Nanobody mutations against a PqqD family protein

A binder at this site has to cover greasy side chains while accommodating the charged and polar groups that lie among them, on a surface built from strands, helices and loops. The target is a PqqD family protein from Algihabitans albus, possibly a single domain of it, and the binder is a 124-residue nanobody. Every structure and effect reported here is computed, not measured.

Target sequence: MKGRPRYVRNPEVVLTTVGGQFVLVLEAGARSYSLDPIASGIWRLLETPACSAEIFEALADAFPDEPPDQIAEDSAAVLGDLMAAGLVREA

Starting nanobody: QVKLEESGGGLVQAGGSLRLSCAASERSLSKYTWAWFRQAPGAEREFVAVIGRRFDYTYYADSVKGRFTISRDNAKVTVYLQMNNLKREDTAVYFCAVENMALVVFDPDAVDYWGQGTQVTVSS

Backbone model:
């Protein structure tokens, strides 16, 4: 599957819920991340491996009151940060 | 140069309220993640509250949840911290912080710009 990477959750990440909000924890609590609605959506979608096009399309459908180009841009930025933080990786 | 200017600190009795403000010198920061941290004497700087780039997403430290409210005015490039029912444990220097990340992080090392801090002192 060259040129079309699929993304997966890092299995070492622990998901916790604080007051109805998702928090991801890595390195035994040394690193913690709060997930806004777009980040939460990406995390849920990655219950199964997905490519960026599938992620962006699903999020655009999930936020129909928002401009689709803005959702795609925001989702790409969030996906990039999840990767850089080691919370998500390429399969 | 980017400057963050905090205001609204001071001396207040326990149970009282204060509202902190943080104004940015650069309009481009209106789209960033903003946070408040605090540092008591002899302690590490600790997370208080954050407001994210999108959906006015907010998150609070357990010690302040229900008492503090973070908000922002993008037109004024200003973030606020409404602090109600203040306790002696809230005494600290409060710092405004800005992060250029789409993901919300509770780590001071992720902060791109810090304010100079404003003192909040809660008396009995």
């Amino acid at each position: 599957m060259k040129g079309r990477p699929r993304y997966v959750r890092n299995p070492e990440v622990v998901l916790t819920t604080v007051g109805g909000q998702f928090v991801l924890v890595l390195e035994a609590g040394a690193r913690s991340y709060s997930l806004d609605p777009i980040a939460s959506g990406i995390w849920r979608l990655l219950e199964t491996p997905a490519c960026s096009a599938e992620i962006f399309e699903a999020l655009a459908d999930a936020f129909p009151d928002e401009p689709p180009d803005q959702i795609a841009e925001d989702s790409a930025a969030v996906l990039g940060d999840l990767m850089a933080a080691g919370l998500v990786r390429e399969a | 140069q980017v400057k963050l200017e905090e205001s609204g600190g001071g001396l207040v009795q326990a149970g009282g309220s204060l509202r902190l403000s943080c104004a940015a010198s650069e309009r481009s920061l209106s789209k960033y993640t903003w946070a408040w941290f605090r540092q008591a004497p002899g302690a590490e700087r600790e997370f208080v509250a954050v407001i994210g780039r999108r959906f006015d997403y907010t998150y609070y430290a357990d010690s302040v949840k229900g008492r503090f409210t973070i908000s922002r005015d993008n037109a004024k490039v200003t973030v606020y911290l409404q602090m109600n029912n203040l306790k002696r444990e809230d005494t600290a220097v409060y710092f405004c912080a800005v992060e250029n990340m789409a993901l919300v992080v509770f780590d001071p090392d992720a902060v791109d710009y810090w304010g100079q801090g404003t003192q909040v002192t809660v008396s009995s």

Numbering runs sequentially along each chain and follows no antibody scheme. At the start, the nanobody's CDR2 loop lies across target residues including Gln21, Asp36, Pro37 and Ile38. Its CDR3 loop runs beside the target strand at Ser32 to Ser34 and reaches the helix bearing Val78 and Asp81. Each mutant is built on the current lead, the best design so far, and compared with it.

Versus the current lead, the mutant with isoleucine in place of Tyr59 in CDR2 is predicted to bind about equally well. The tyrosine rests against the target's Val18, Gln21, Val23 and Ser34, whereas isoleucine reaches only Gln21. Such broad coverage seems dispensable, but the change brings no gain and the tyrosine stays.

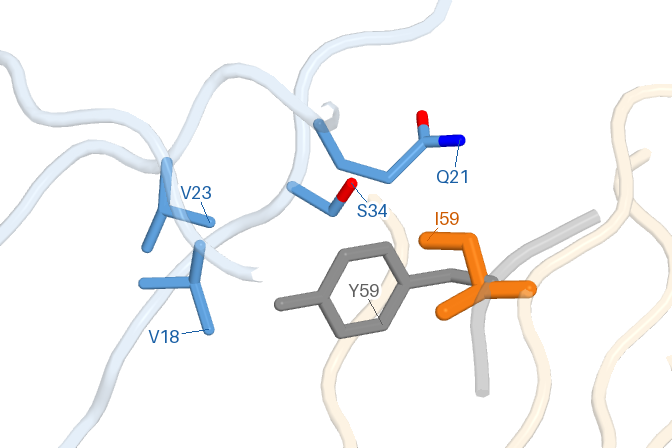
Isoleucine in place of Tyr59 near target Val18, Gln21, Val23 and Ser34, with the old side chain gray, the new one orange and the target's residues blue. Here and below, any dashes link polar atoms that lie close in one sampled model; the description keeps to bonds found in a majority of the models.

With tyrosine in place of Phe55 in CDR2, the modelled grip on the target loosens. Phenylalanine sits against the target's Pro37, Ile38, Phe63 and Glu66. Tyrosine gains a hydrogen bond to target Asp74 but leaves Phe63, suggesting that the new bond does not repay the disturbed hydrophobic fit.

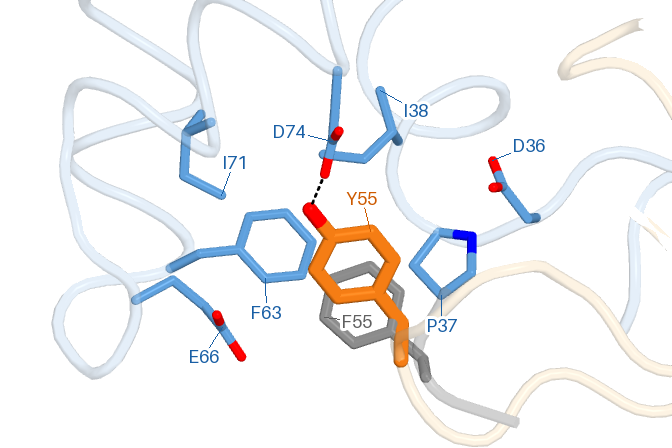
Tyrosine in place of Phe55, with target Pro37, Ile38, Phe63 and Asp74.

In the mutant with tyrosine in place of Phe55 and glutamate in place of Tyr57, predicted recognition of the target is far poorer. No reliable pose emerges. In the lead, Tyr57 hydrogen-bonds to the target's Gln21 and Ser34 and lies against Leu35 and Asp36. An acid beside Asp36 may add to the penalty already seen at position 55, though glutamate is not tested alone.

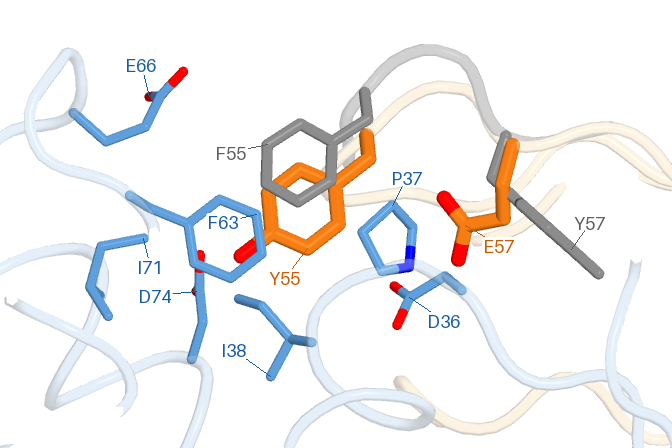
Tyrosine in place of Phe55 and glutamate in place of Tyr57, laid onto the earlier design's pose near target Asp36, Pro37 and Ile38.

Lysine in place of Val105 in CDR3 gives no appreciable change in predicted binding. Both side chains touch the target's Tyr33, and lysine also brings a positive charge near the like-charged target Arg31. The position appears tolerant, and valine is retained.

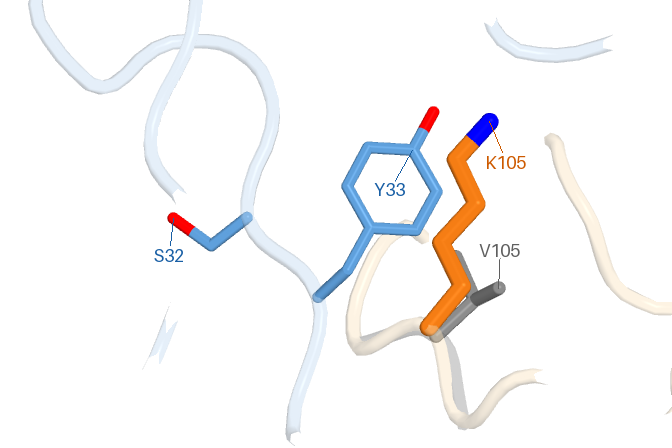
Lysine in place of Val105, beside target Ser32 and Tyr33.

Against the current lead, the mutant with glutamate in place of Thr58 in CDR2 is expected to bind far worse. The complex cannot be placed with confidence. Thr58 meets the target's Gln21 through a backbone hydrogen bond, which glutamate could in principle keep, so the contacts do not explain the loss.

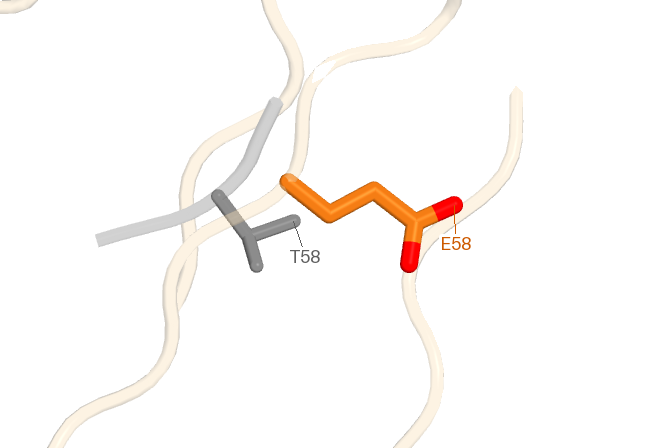
Glutamate in place of Thr58, with no target residue close enough to be drawn.

The computed grip loosens sharply with aspartate in place of Tyr57. Again the pose is unresolved, this time from a single mutation. The likely cause is the exchange of a large, hydrogen-bonding ring for a short acid that would face the target's Asp36.

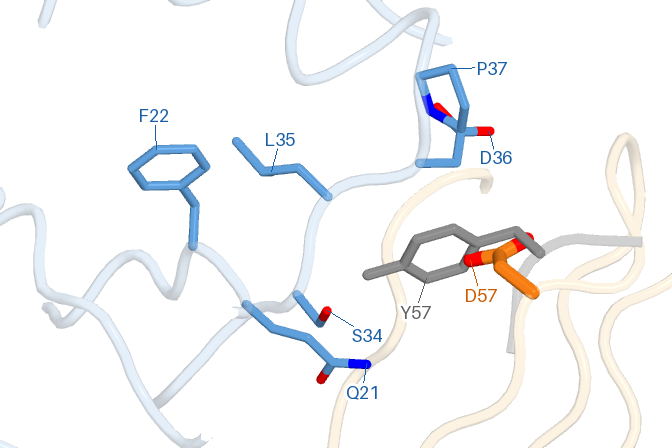
Aspartate in place of Tyr57, with target Gln21, Ser34, Leu35 and Asp36.

With tyrosine in place of Phe106 in CDR3, modelled recognition is poorer. Phenylalanine lies over the target's Ser32 and Ser34, while tyrosine hydrogen-bonds to Ser34 and loses Ser32. The added hydroxyl may pull the ring into a less favorable position. The starting design remains the lead.

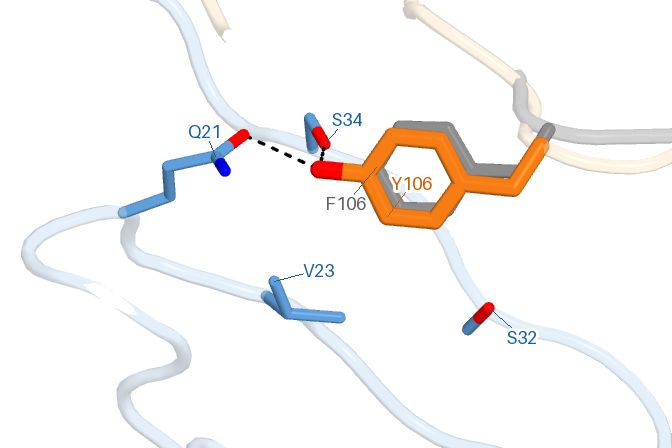
Tyrosine in place of Phe106, near target Ser32 and Ser34.

Asparagine in place of Met101 together with leucine in place of Ala102, both in CDR3, makes a worse predicted binder. Asparagine keeps little of methionine's contact with the target's Asp81. Leucine preserves the backbone hydrogen bond to Asp81 and extends from Val78 to Ala77 on the target helix. Neither mutation can be blamed individually, and both are dropped.

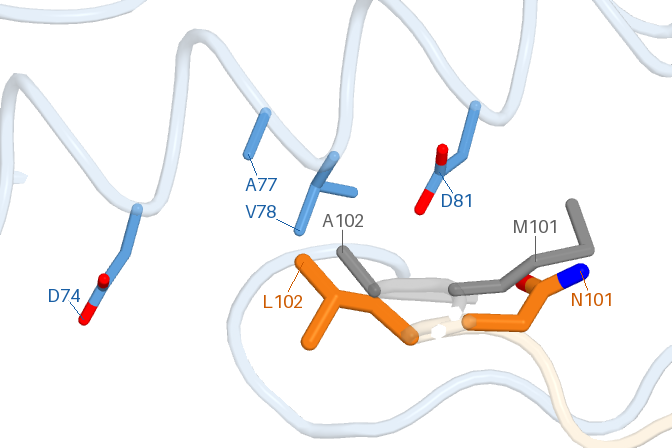
Asparagine in place of Met101 and leucine in place of Ala102, against target Ala77, Val78 and Asp81.

Compared with the current lead, the mutant with threonine in place of Phe106 is predicted to bind better. Threonine only grazes the target's Ser32, but elsewhere the nanobody's Asp107 forms a salt bridge with target Arg31, and its Lys65 hydrogen-bonds to the backbone of target Gly19. Removing the ring perhaps lets the nanobody settle more comfortably. This mutant becomes the lead.

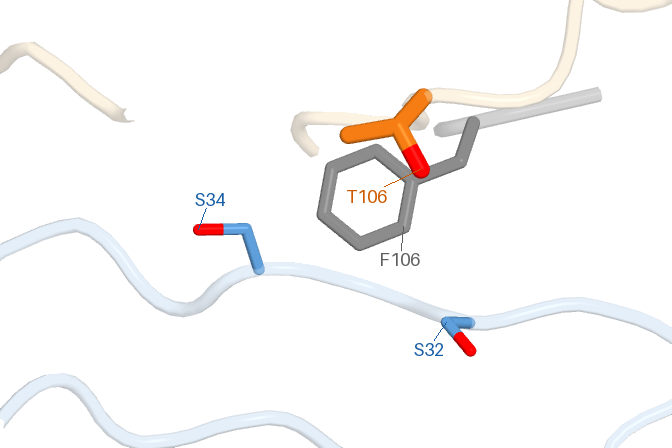
Threonine in place of Phe106, beside target Ser32 and Ser34.

With leucine in place of Phe55, the predicted grip loosens greatly. Leucine touches the same target residues, Pro37, Ile38, Phe63 and Glu66, yet other parts of CDR2 lose their hold, including the salt bridge from Arg54 to target Asp74 and the backbone bond from Thr58 to target Gln21. Hydrophobicity alone seems insufficient, and the flat ring may help seat the whole loop.

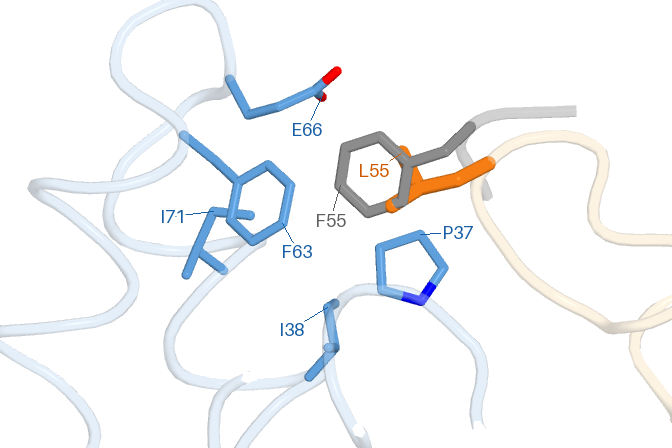
Leucine in place of Phe55, among target Pro37, Ile38, Phe63 and Glu66.

In the mutant with isoleucine in place of Val104 in CDR3, computed recognition is better. Both residues lie against the target's Ser34 and pair with it backbone to backbone. The nanobody's Thr106 now pairs likewise with target Ser32, although the Lys65 bond is lost. Isoleucine keeps the beta branching that suits a strand, and its extra bulk may help align the loop with the target. It is carried forward.

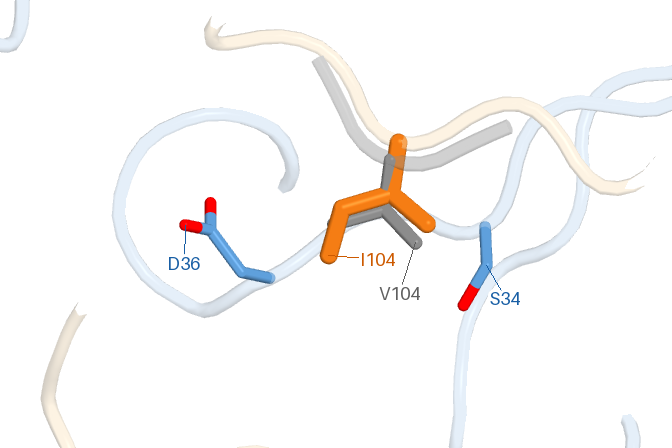
Isoleucine in place of Val104, next to target Ser34 and Asp36.

Lysine in place of Arg54 in CDR2, combined with isoleucine in place of Leu103 in CDR3, yields a better predicted binder. Lysine keeps the salt bridge to the target's Asp74, trades the one with Asp36 for Glu66, and leaves Ile38. Isoleucine adds target Val78 to leucine's contacts with Tyr33, Asp81 and Leu82, while losing a backbone hydrogen bond to Asp81. Either mutation could account for the gain, and both enter the lead.

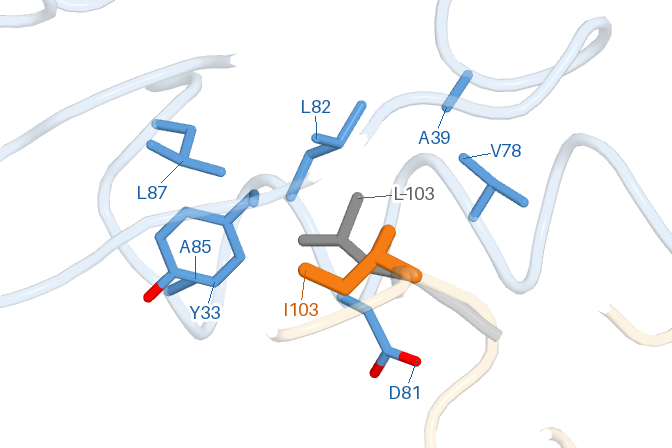
Isoleucine in place of Leu103, among target Tyr33, Val78, Asp81 and Leu82.

Versus this lead, the mutant with tyrosine in place of Phe55 is expected to bind far worse. The hydrogen bond to target Asp74 reappears, but the ring leaves both Pro37 and Phe63, and the nanobody's Lys54 loses its salt bridge to target Glu66. As before, the hydroxyl appears to draw the ring off its hydrophobic seat.

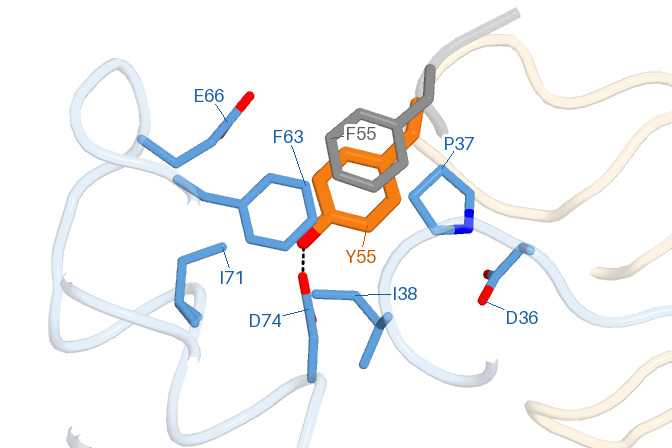
Tyrosine in place of Phe55, with target Pro37, Ile38, Phe63, Glu66 and Asp74.

With asparagine in place of Tyr57 and arginine in place of Ala102, the modelled grip becomes much looser. Asparagine hydrogen-bonds to the target's Gln21 but gives up tyrosine's bonds to Ser34 and the Leu35 backbone, along with its contact with Pro37. Arginine gains a salt bridge to target Asp74, while both it and the neighboring Ile103 lose touch with target Val78. The result fits a need for the ring at 57, although the two effects cannot be separated.

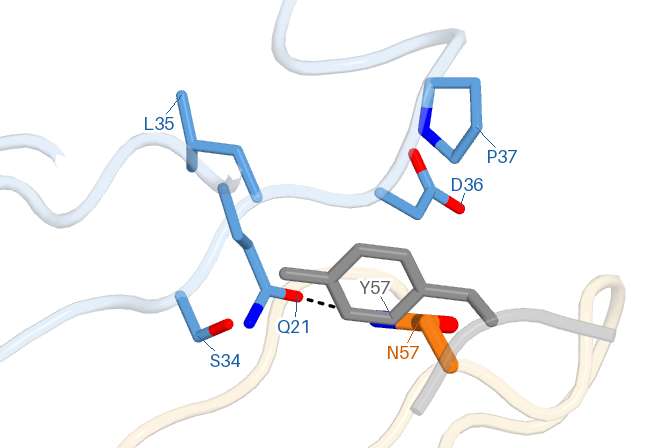
Asparagine in place of Tyr57, near target Gln21, Ser34, Leu35, Asp36 and Pro37.

In the mutant with leucine in place of Thr106, predicted recognition is better. Leucine keeps the backbone pairing with the target's Ser32 and replaces threonine's other hydrogen bonds there with packing across Ser32, Tyr33 and Ser34. The nanobody's Asp107 loses its salt bridge to target Arg31, which is therefore probably not essential. Leucine seems to cover the strand without the bulk of an aromatic ring, and it joins the lead.

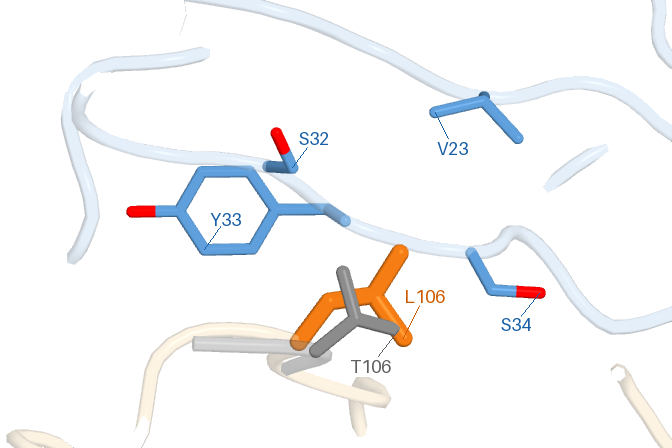
Leucine in place of Thr106, over target Ser32, Tyr33 and Ser34.

Threonine in place of Ile103 makes a far worse predicted binder. It retains the target's Asp81 and Leu82, with a backbone hydrogen bond to Asp81, but loses Tyr33 and Val78. The nanobody's Leu106 also parts from Tyr33. A small polar residue probably underfills the hydrophobic space between the target's strand and helix, so isoleucine stays.

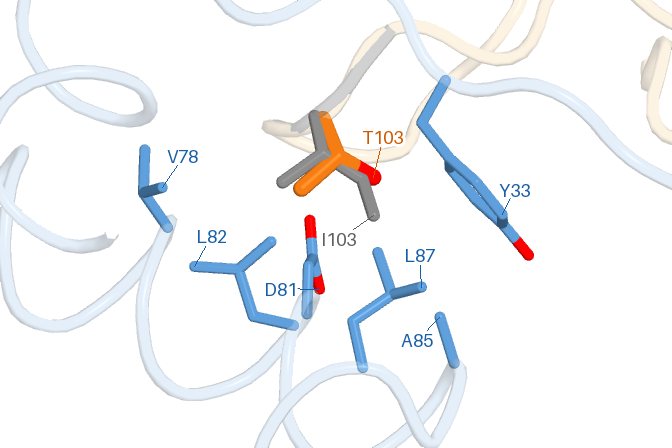
Threonine in place of Ile103, with target Tyr33, Val78, Asp81 and Leu82.

The best design overall has lysine in place of Arg54, isoleucine in place of both Leu103 and Val104, and leucine in place of Phe106. Its interface is modelled with confidence, and it is predicted to bind far better than the start.

Final nanobody: QVKLEESGGGLVQAGGSLRLSCAASERSLSKYTWAWFRQAPGAEREFVAVIGRKFDYTYYADSVKGRFTISRDNAKVTVYLQMNNLKREDTAVYFCAVENMAIIVLDPDAVDYWGQGTQVTVSS

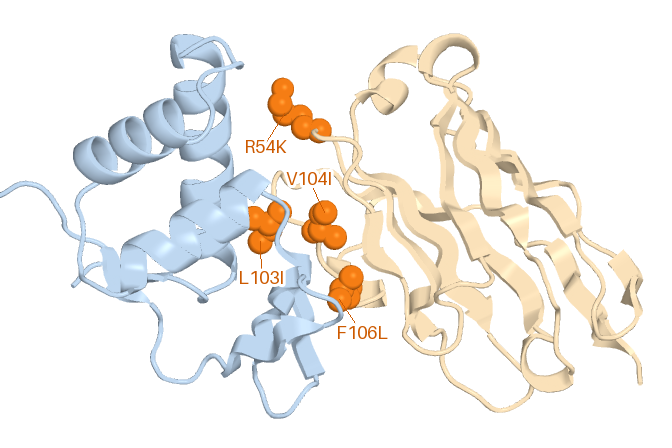
The whole final complex, with the target pale blue, the nanobody pale orange and the side chains that differ from the start as orange spheres.

For this target, the predictions favor a CDR2 that holds two aromatic rings: phenylalanine at 55 against the target's Pro37, Ile38 and Phe63, and tyrosine at 57 along Ser34 to Pro37. A positive side chain at 54 complements target Asp74, though its necessity is untested. In CDR3 they favor aliphatic residues, with isoleucine at 103 reaching the target's Tyr33, Val78 and Leu82, and isoleucine at 104 and leucine at 106 pairing through their backbones with target Ser34 and Ser32. Positions 59 and 105 each tolerate the one alternative tried.

The predictions argue against acids at 57 or 58, tyrosine or leucine at 55, aromatic rings at 106 and a small polar residue at 103. They also discourage giving up hydrophobic packing at 55 or 103 for an extra hydrogen bond.